Client: The target is an HTH luxR-type domain-containing protein from Streptomyces.

Target sequence: MAVVVQEHAPDFTALTDREREVLLLLATGEQNRRLARRLGIAERTVRAHTASIVRKLALTSRFEAAIVSHLYADDIRGARG

Starting nanobody, numbered sequentially along the chain: EVQLVESGGGVVQPGGSLRLSCAASGFTSRIKVMYWYRQAAGIERELIASILSSGRTLYVDSVKGRFTISRDNSENTMYLQMNSLRAEDTGLYYCAARTGDRRGGRRVYFRYWGQGTLVTVSS

This is the structural model for those sequences.
């Protein structure tokens, strides 16, 4: 079956340090309430960061962002704000 | 270098159940994500569920609570248990996998597709 090669990773330098932190945690699959508790912020703030991440990386959903987090974790950690 | 073969599709009445299988072979140790997609006639393929190499599972809302993705640890086989099936679940179900690799020092990702298994929910 057809193989699709992605030519470039998303630009993780477009994210703030806080957005990269949130993105890394999305791969855990945890609900926003649990993420908010881990990060010490309001649940609405987690939703805002997630929306910003999805927009900045040209993704379609939080579902896709979790997959991107899983696939590119090392690249996300290496990006500097 | 990864081959995916789906099976388990068939005809079932509304409210019924089916279990789909996706057998992976080849360089399966490089698989990072496995997916289930479905495609109804006349529309684009829809991602419905994923299992990450960590074991985490993800579902779209329309199947959450009815479908369960799992993996056989002794085999490179992923399953989709589909319960409480509805006419709207009718379609061609595809398995997909995403791998990571290095080519010339660059990180590349490949996506592999199975050929699909047909699920028909009708009375």
């Amino acid at each position: 079956m057809a193989v699709v090669v992605q030519e470039h990773a998303p630009d993780f330098t477009a994210l703030t340090d806080r957005e990269r932190e949130v993105l890394l945690l999305l791969a855990t699959g945890e609900q926003n309430r649990r993420l908010a508790r881990r990060l010490g912020i309001a649940e609405r703030t987690v939703r805002a960061h997630t929306a910003s991440i999805v927009r900045k990386l040209a993704l379609t959903s939080r579902f896709e962002a979790a997959i991107v987090s899983h696939l590119y974790a090392d690249d996300i950690r290496g990006a500097r704000g | 270098e990864v081959q995916l073969v789906e099976s388990g599709g068939g005809v079932v009445q509304p409210g019924g159940s089916l279990r789909l299988s996706c057998a992976a072979s080849g360089f399966t140790s490089r698989i990072k994500v496995m997916y289930w997609y479905r495609q109804a006639a006349g529309i684009e393929r829809e991602l419905i569920a994923s299992i990450l190499s960590s074991g985490r599972t993800l579902y779209v809302d329309s199947v959450k609570g009815r479908f369960t993705i799992s993996r056989d640890n002794s085999e490179n086989t992923m399953y989709l248990q589909m319960n409480s099936l509805r006419a709207e679940d009718t379609g061609l179900y595809y398995c997909a996998a995403r791998t990571g690799d290095r080519r010339g020092g660059r990180r590349v990702y490949f996506r592999y597709w199975g050929q699909g298994t047909l699920v028909t929910v009708s009375s």

Consultant: Every structure and every effect on binding here is a computed prediction, not a measurement.

Client: What does Arg107Leu, in the binder's CDR3, do?

Consultant: It ranks about the same as the start, which remains the parent sequence. Arg107 forms a salt bridge with target Asp75, while leucine finds no lasting partner, so that charge pair appears dispensable.

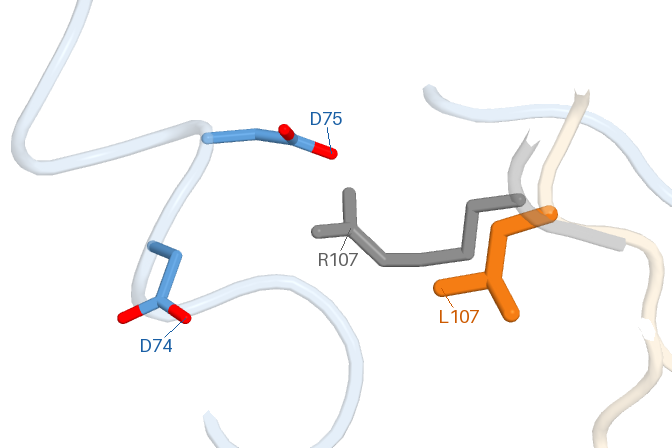
Arg107Leu near target Asp74 and Asp75, with the old side chain gray, the new one orange and target residues blue. The close-ups each come from a single predicted structure, whose polar contacts are dashed; the text goes by what most predictions agree on, which may be fewer bonds.

Client: And Val33Met, in CDR1?

Consultant: It is predicted to weaken binding greatly and is dropped. Val33 rests against target Leu71; with methionine, the binder cannot be placed reliably. The longer side chain may not fit this hydrophobic contact.

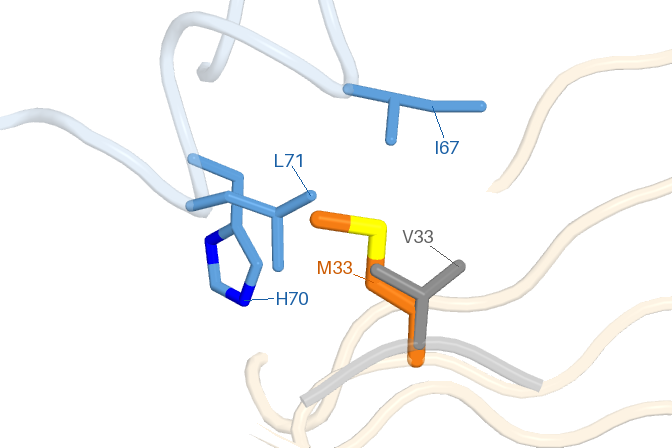
Val33Met laid onto the earlier design's pose, with target Ile67, His70 and Leu71.

Client: How does Phe110Tyr fare in CDR3?

Consultant: It is level by the score and is not kept. Phenylalanine grazes target Val3, Val4 and Val5, whereas tyrosine lies against Val4 and Gln6, and binder Arg107 gains a salt bridge with target Asp74. The added contacts bring no evident benefit.

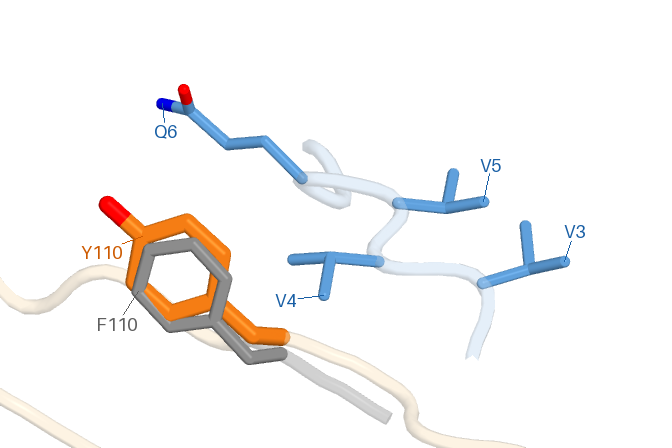
Phe110Tyr beside target Val3, Val4, Val5 and Gln6.

Client: What about Val33Ile?

Consultant: It ranks worse, so valine stays. Its contact with target Leu71 gives way to an uncertain binding mode. Isoleucine is only one carbon larger, which, together with the methionine result, suggests little spare room.

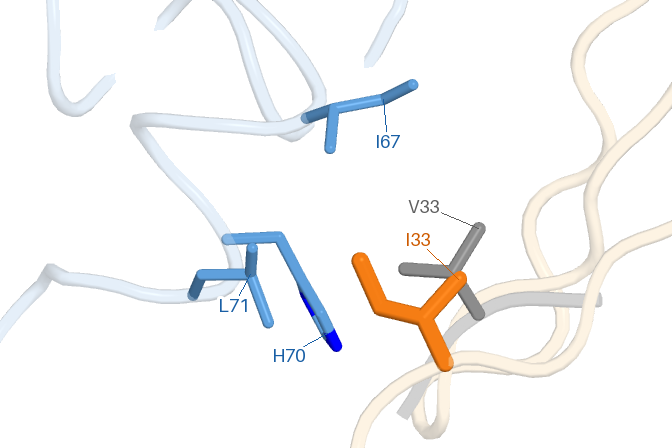
Val33Ile with target Ile67, His70 and Leu71.

Client: The next step pairs Leu58Val in CDR2 with Phe110Val.

Consultant: The pair is far inferior by the score and is discarded. Binder Leu58 meets target Phe63 and Ala66, and Phe110 skims the target's N-terminal strand; the variant has no dependable placement. Shorter side chains may lose hydrophobic reach, but neither mutation can be blamed alone.

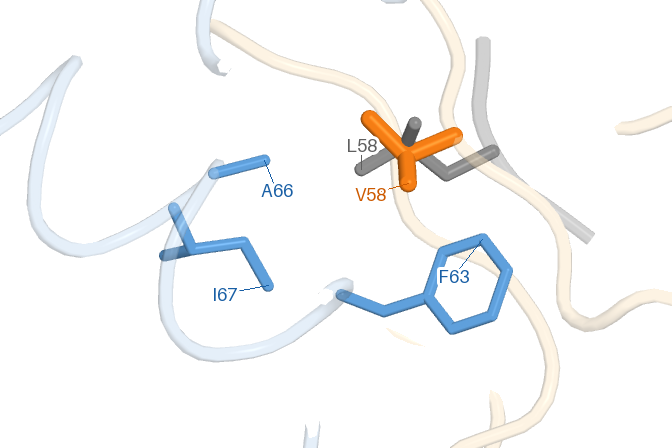
Leu58Val with target Phe63, Ala66 and Ile67.

Client: And Val33Ile with Tyr109Ile, in CDR3?

Consultant: That ranks worse and is dropped. In the parent sequence both residues touch target Leu71, and Tyr109 also hydrogen-bonds to its backbone and leans on target Tyr72. Isoleucine's side chain cannot make that bond, but the new arrangement is uncertain, and Val33Ile already ranks worse alone.

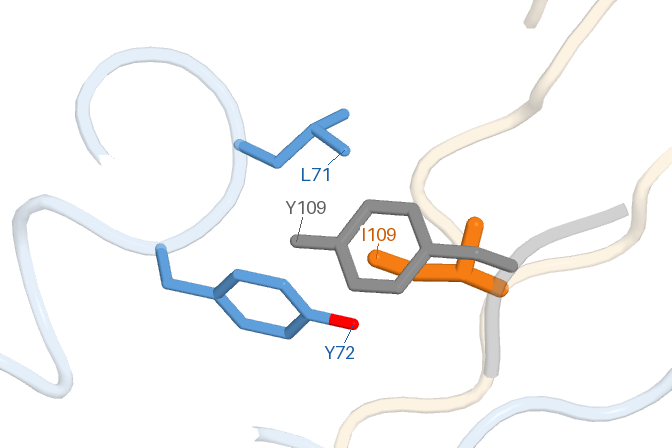
Tyr109Ile with target Leu71 and Tyr72.

Client: What of Ser54Gln in CDR2 with Tyr112Val in CDR3?

Consultant: Together they are predicted to weaken binding, and neither is kept. Ser54 only brushes target His70, and Tyr112 target Ala2 and Val3. Such light contacts do not explain the decline, and the variant's position is too uncertain to interpret.

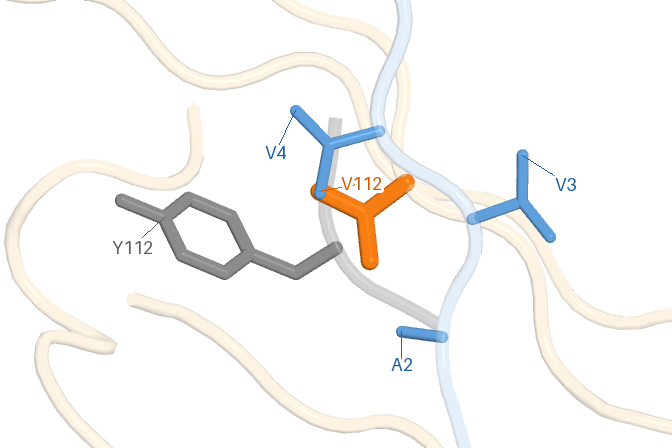
Tyr112Val with target Ala2, Val3 and Val4.

Client: What happens with Arg107Lys?

Consultant: The ranking is essentially unchanged, so arginine stays. Lysine keeps the positive charge but trades the salt bridge with target Asp75 for a hydrogen bond to the backbone of target Leu71. This position again seems tolerant.

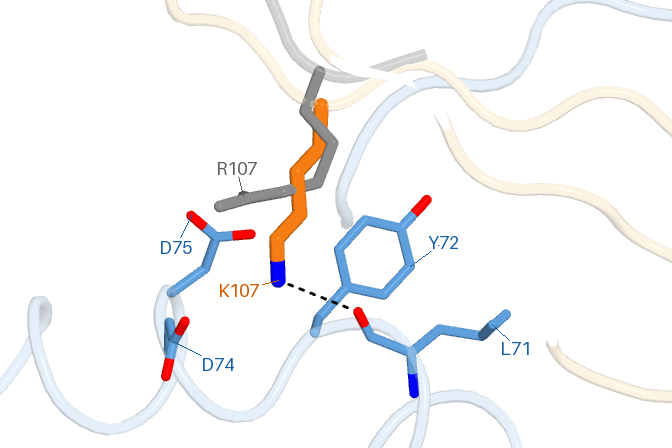
Arg107Lys with target Leu71, Tyr72, Asp74 and Asp75.

Client: Now Leu52Ala and Arg56Asn in CDR2, with Asp101Ile in CDR3?

Consultant: The set is inferior by the score and is left behind. Leu52 lies against target His70, Arg56 touches target Thr28 and hydrogen-bonds to its backbone, and Asp101 has no regular partner. The variant settles into no clear binding mode, and the three effects cannot be separated.

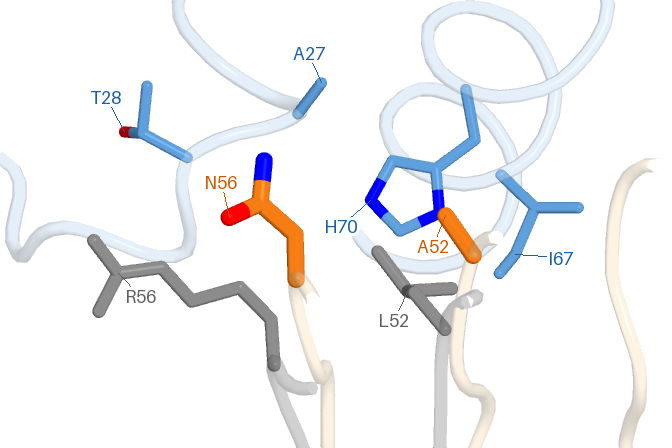
Arg56Asn and Leu52Ala with target Ala27, Thr28, Ile67 and His70.

Client: And Arg56Thr?

Consultant: It ranks far better and becomes the parent sequence. Arginine's hydrogen bond to target Thr28 disappears, and threonine merely grazes target Ala27, Thr28 and Gly29. The contacts do not explain the gain; perhaps a long, charged side chain is costly to accommodate where this helix meets a loop.

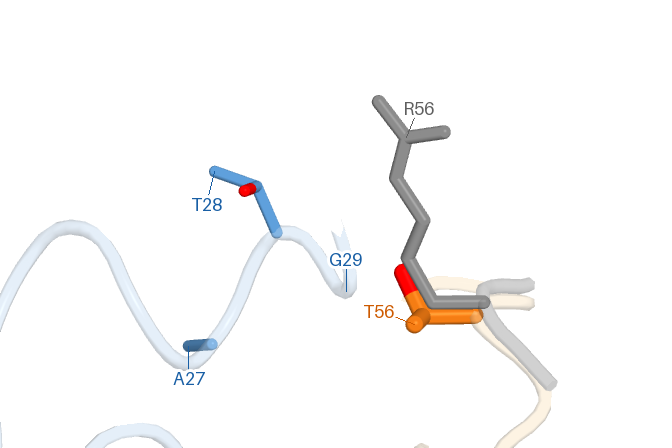
Arg56Thr with target Ala27, Thr28 and Gly29.

Client: What does Ser54Thr do on that background?

Consultant: It ties with the parent sequence and is not adopted. Both small hydroxyl side chains make only glancing contact with target His70, so the added methyl seems to matter little.

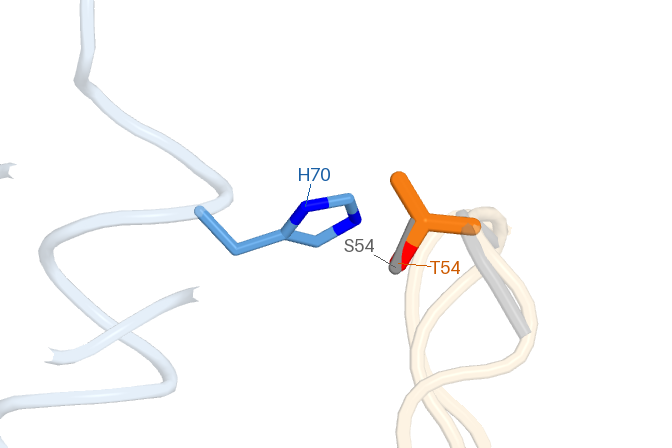
Ser54Thr beside target His70.

Client: What about Leu52Ala alone?

Consultant: It is predicted to weaken binding sharply, so leucine stays. Leu52 presses against target His70, and with alanine the docking becomes unreliable. Leucine's nonpolar bulk probably covers the histidine in a way a methyl group cannot.

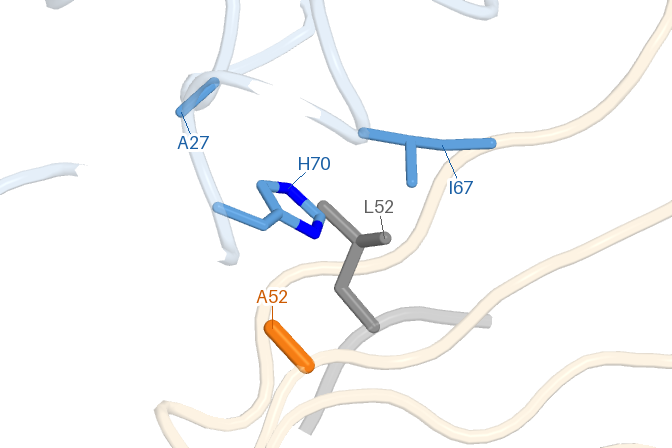
Leu52Ala with target Ala27, Ile67 and His70.

Client: And Leu52Ser with Val108His, in CDR3?

Consultant: They rank far worse and are dropped. Leu52 contacts target His70, while Val108 just reaches target Gln6 and Glu7; the variant's placement is unresolved. Losing leucine's bulk could suffice, as with alanine, though the histidine's share is unknown.

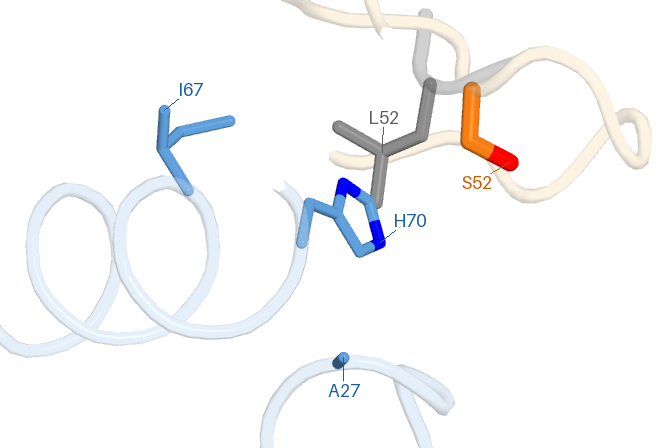
Leu52Ser with target Ala27, Ile67 and His70.

Client: The next step combines Thr56Ser with Arg98Val and Arg107Lys in CDR3.

Consultant: It is far inferior by the score and is not carried forward. Ser56 loses threonine's light touch around target Thr28. Val98 keeps arginine's contact with target Leu71 but loses its salt bridge to Glu7, and Lys107 gives up the bridge to target Asp75, only brushing Asp74. Losing both charge pairs may be costly, but no mutation is isolated here.

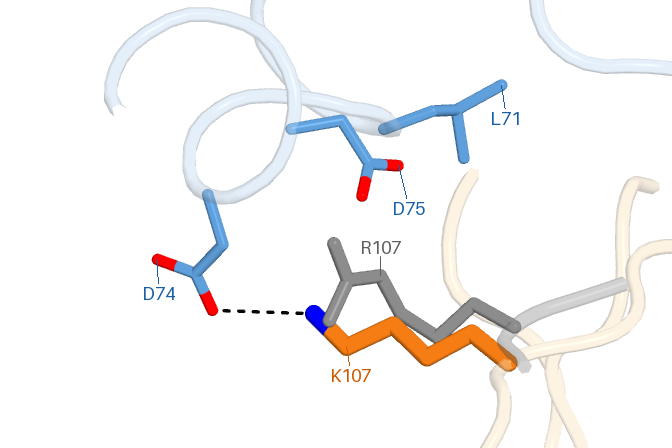
Arg107Lys with target Leu71, Asp74 and Asp75.

Client: How about Leu52Ala, Thr56Gly and Phe110Tyr?

Consultant: That ranks far worse, and the parent sequence stands. Ala52 still meets target His70, Gly56 skims Ala27 and His70, and Tyr110 keeps target Val4 but loses Gln6. Elsewhere, binder Lys32 and Ser53 lose backbone hydrogen bonds to target His70, and Ser50 leaves target Phe63. New contacts from binder Lys32, Val33 and Leu47 to target Asp74, His70 and Ile67, respectively, apparently fail to compensate. Leu52Ala is a plausible cause, given its effect alone.

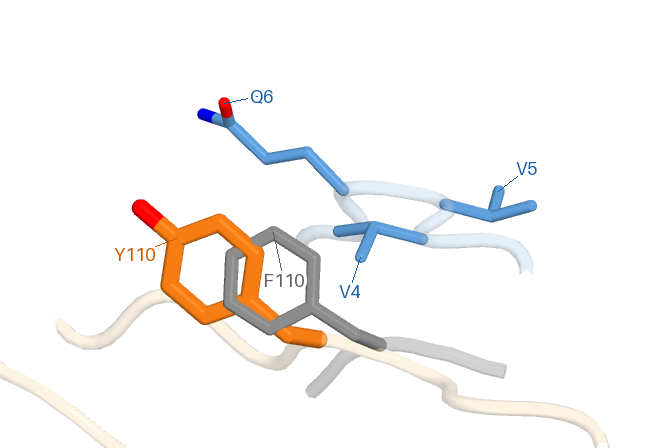
Phe110Tyr with target Val4, Val5 and Gln6.

Client: What does Ser53Asn do in CDR2?

Consultant: Predicted binding is about the same, and serine stays. Asparagine still hydrogen-bonds to target His70, although the backbone bonds from binder positions 32 and 53 to that residue go. Those bonds may therefore be expendable.

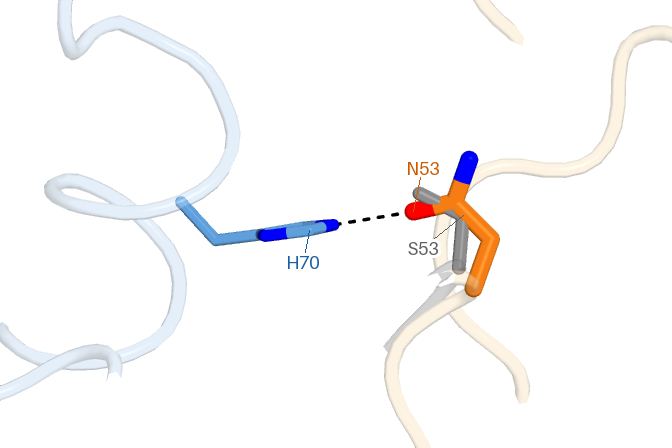
Ser53Asn beside target His70.

Client: And Ser50Trp, also in CDR2?

Consultant: It is far inferior by the score and is rejected. Serine sits against target Phe63, and tryptophan leaves the complex poorly defined. Its large ring probably crowds a closely fitted surface.

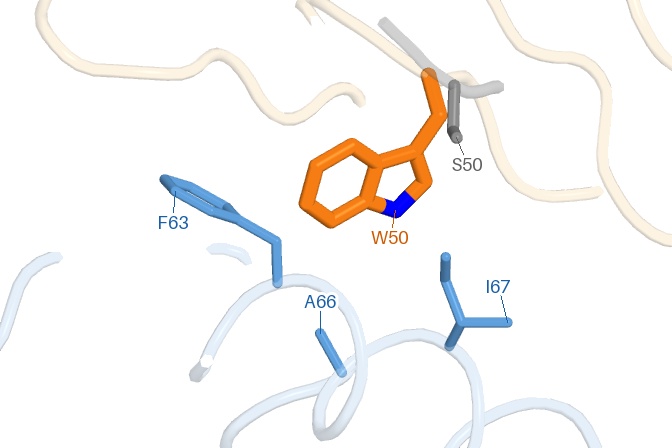
Ser50Trp with target Phe63, Ala66 and Ile67.

Client: What about Gly100Arg with Arg107Lys, both in CDR3?

Consultant: The pair is predicted to strengthen binding, and both enter the parent sequence. Gly100 has no stable contact, whereas arginine lightly touches target Leu71; Lys107 preserves the salt bridge to target Asp75. Arg107Lys alone is neutral on the earlier background, which hints at Arg100 or the combination, but these contacts do not settle the cause.

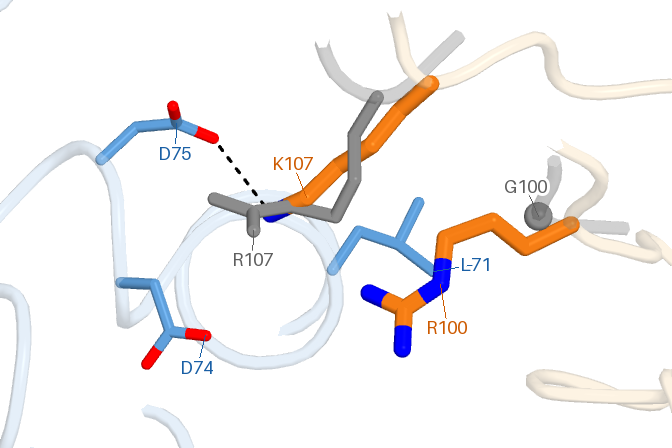
Arg107Lys and Gly100Arg with target Leu71, Asp74 and Asp75.

Client: And Ser54Thr, Arg98Asn and Phe110Tyr together?

Consultant: They are superior by the score, and all are kept. Thr54 still grazes target His70. Asn98 retains the contact with target Leu71 and adds a hydrogen bond to Glu7, while Tyr110 reaches target Gln6 as well as Val4. Binder Arg100 gains a salt bridge with target Asp74, Tyr109 a hydrogen bond to target Asp75, and Arg111 contact with target Glu7. In exchange, Val33 leaves target Leu71, Tyr109 loses its bond to that residue's backbone, and Tyr112 leaves target Ala2. A better polar fit between CDR3 and the acidic residues may explain the gain. Ser54Thr and Phe110Tyr are each neutral on earlier backgrounds, but Arg98Asn is never isolated, so the credit belongs to the set.

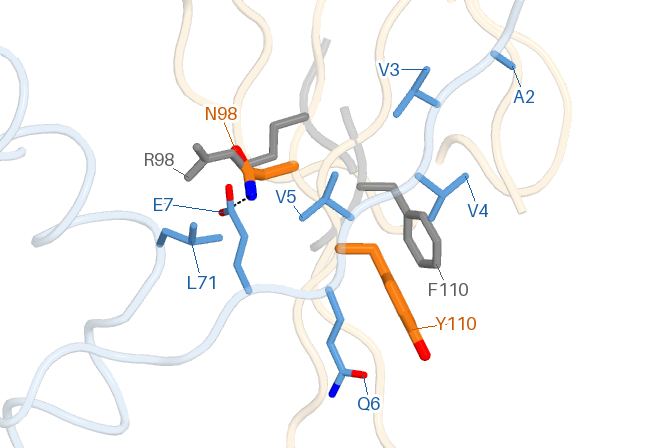
Phe110Tyr and Arg98Asn with target Ala2 through Glu7 and Leu71.

Client: Which design is best overall?

Consultant: This last one, which ranks far better than the start and has a confidently predicted interface. It carries Ser54Thr, Arg56Thr, Arg98Asn, Gly100Arg, Arg107Lys and Phe110Tyr.

Final sequence: EVQLVESGGGVVQPGGSLRLSCAASGFTSRIKVMYWYRQAAGIERELIASILSTGTTLYVDSVKGRFTISRDNSENTMYLQMNSLRAEDTGLYYCAANTRDRRGGRKVYYRYWGQGTLVTVSS

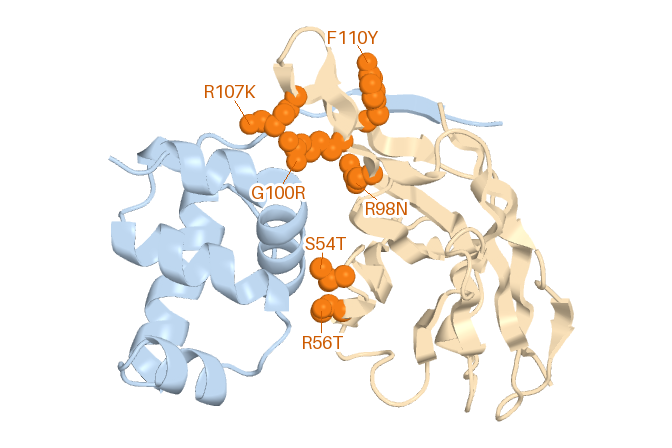
The whole final complex, with the target pale blue, the binder pale orange and side chains that differ from the start as orange spheres.

Client: So what does this target want from a binder?

Consultant: The predictions favor a close, largely hydrophobic fit along the target's helical surface from Phe63 to Leu71. Binder Leu47, Ser50, Leu58 and Val60 surround target Phe63, and Val33 and Tyr35 meet target Ile67. Target His70 takes nonpolar bulk from binder Leu52 and hydrogen bonds from Ser53 and the Lys32 backbone.

In the final model, binder Tyr109, Arg111 and Trp113 also pair backbone to backbone with target Glu7, Val5 and Val3, while aromatic Tyr110 and Tyr112 cover target Val4. Polar or positive side chains at binder positions 98, 100, 107, 109 and 111 meet target Glu7, Asp74 and Asp75, although the charge at 107 alone appears optional.

The clearest single predicted gain is threonine in place of arginine at binder position 56. The predictions disfavor enlarging Val33, putting a bulky ring at 50 or shrinking Leu52 and, less certainly, shortening Leu58 and Phe110 together. They seem to reward side chains of suitable size more than added contacts alone.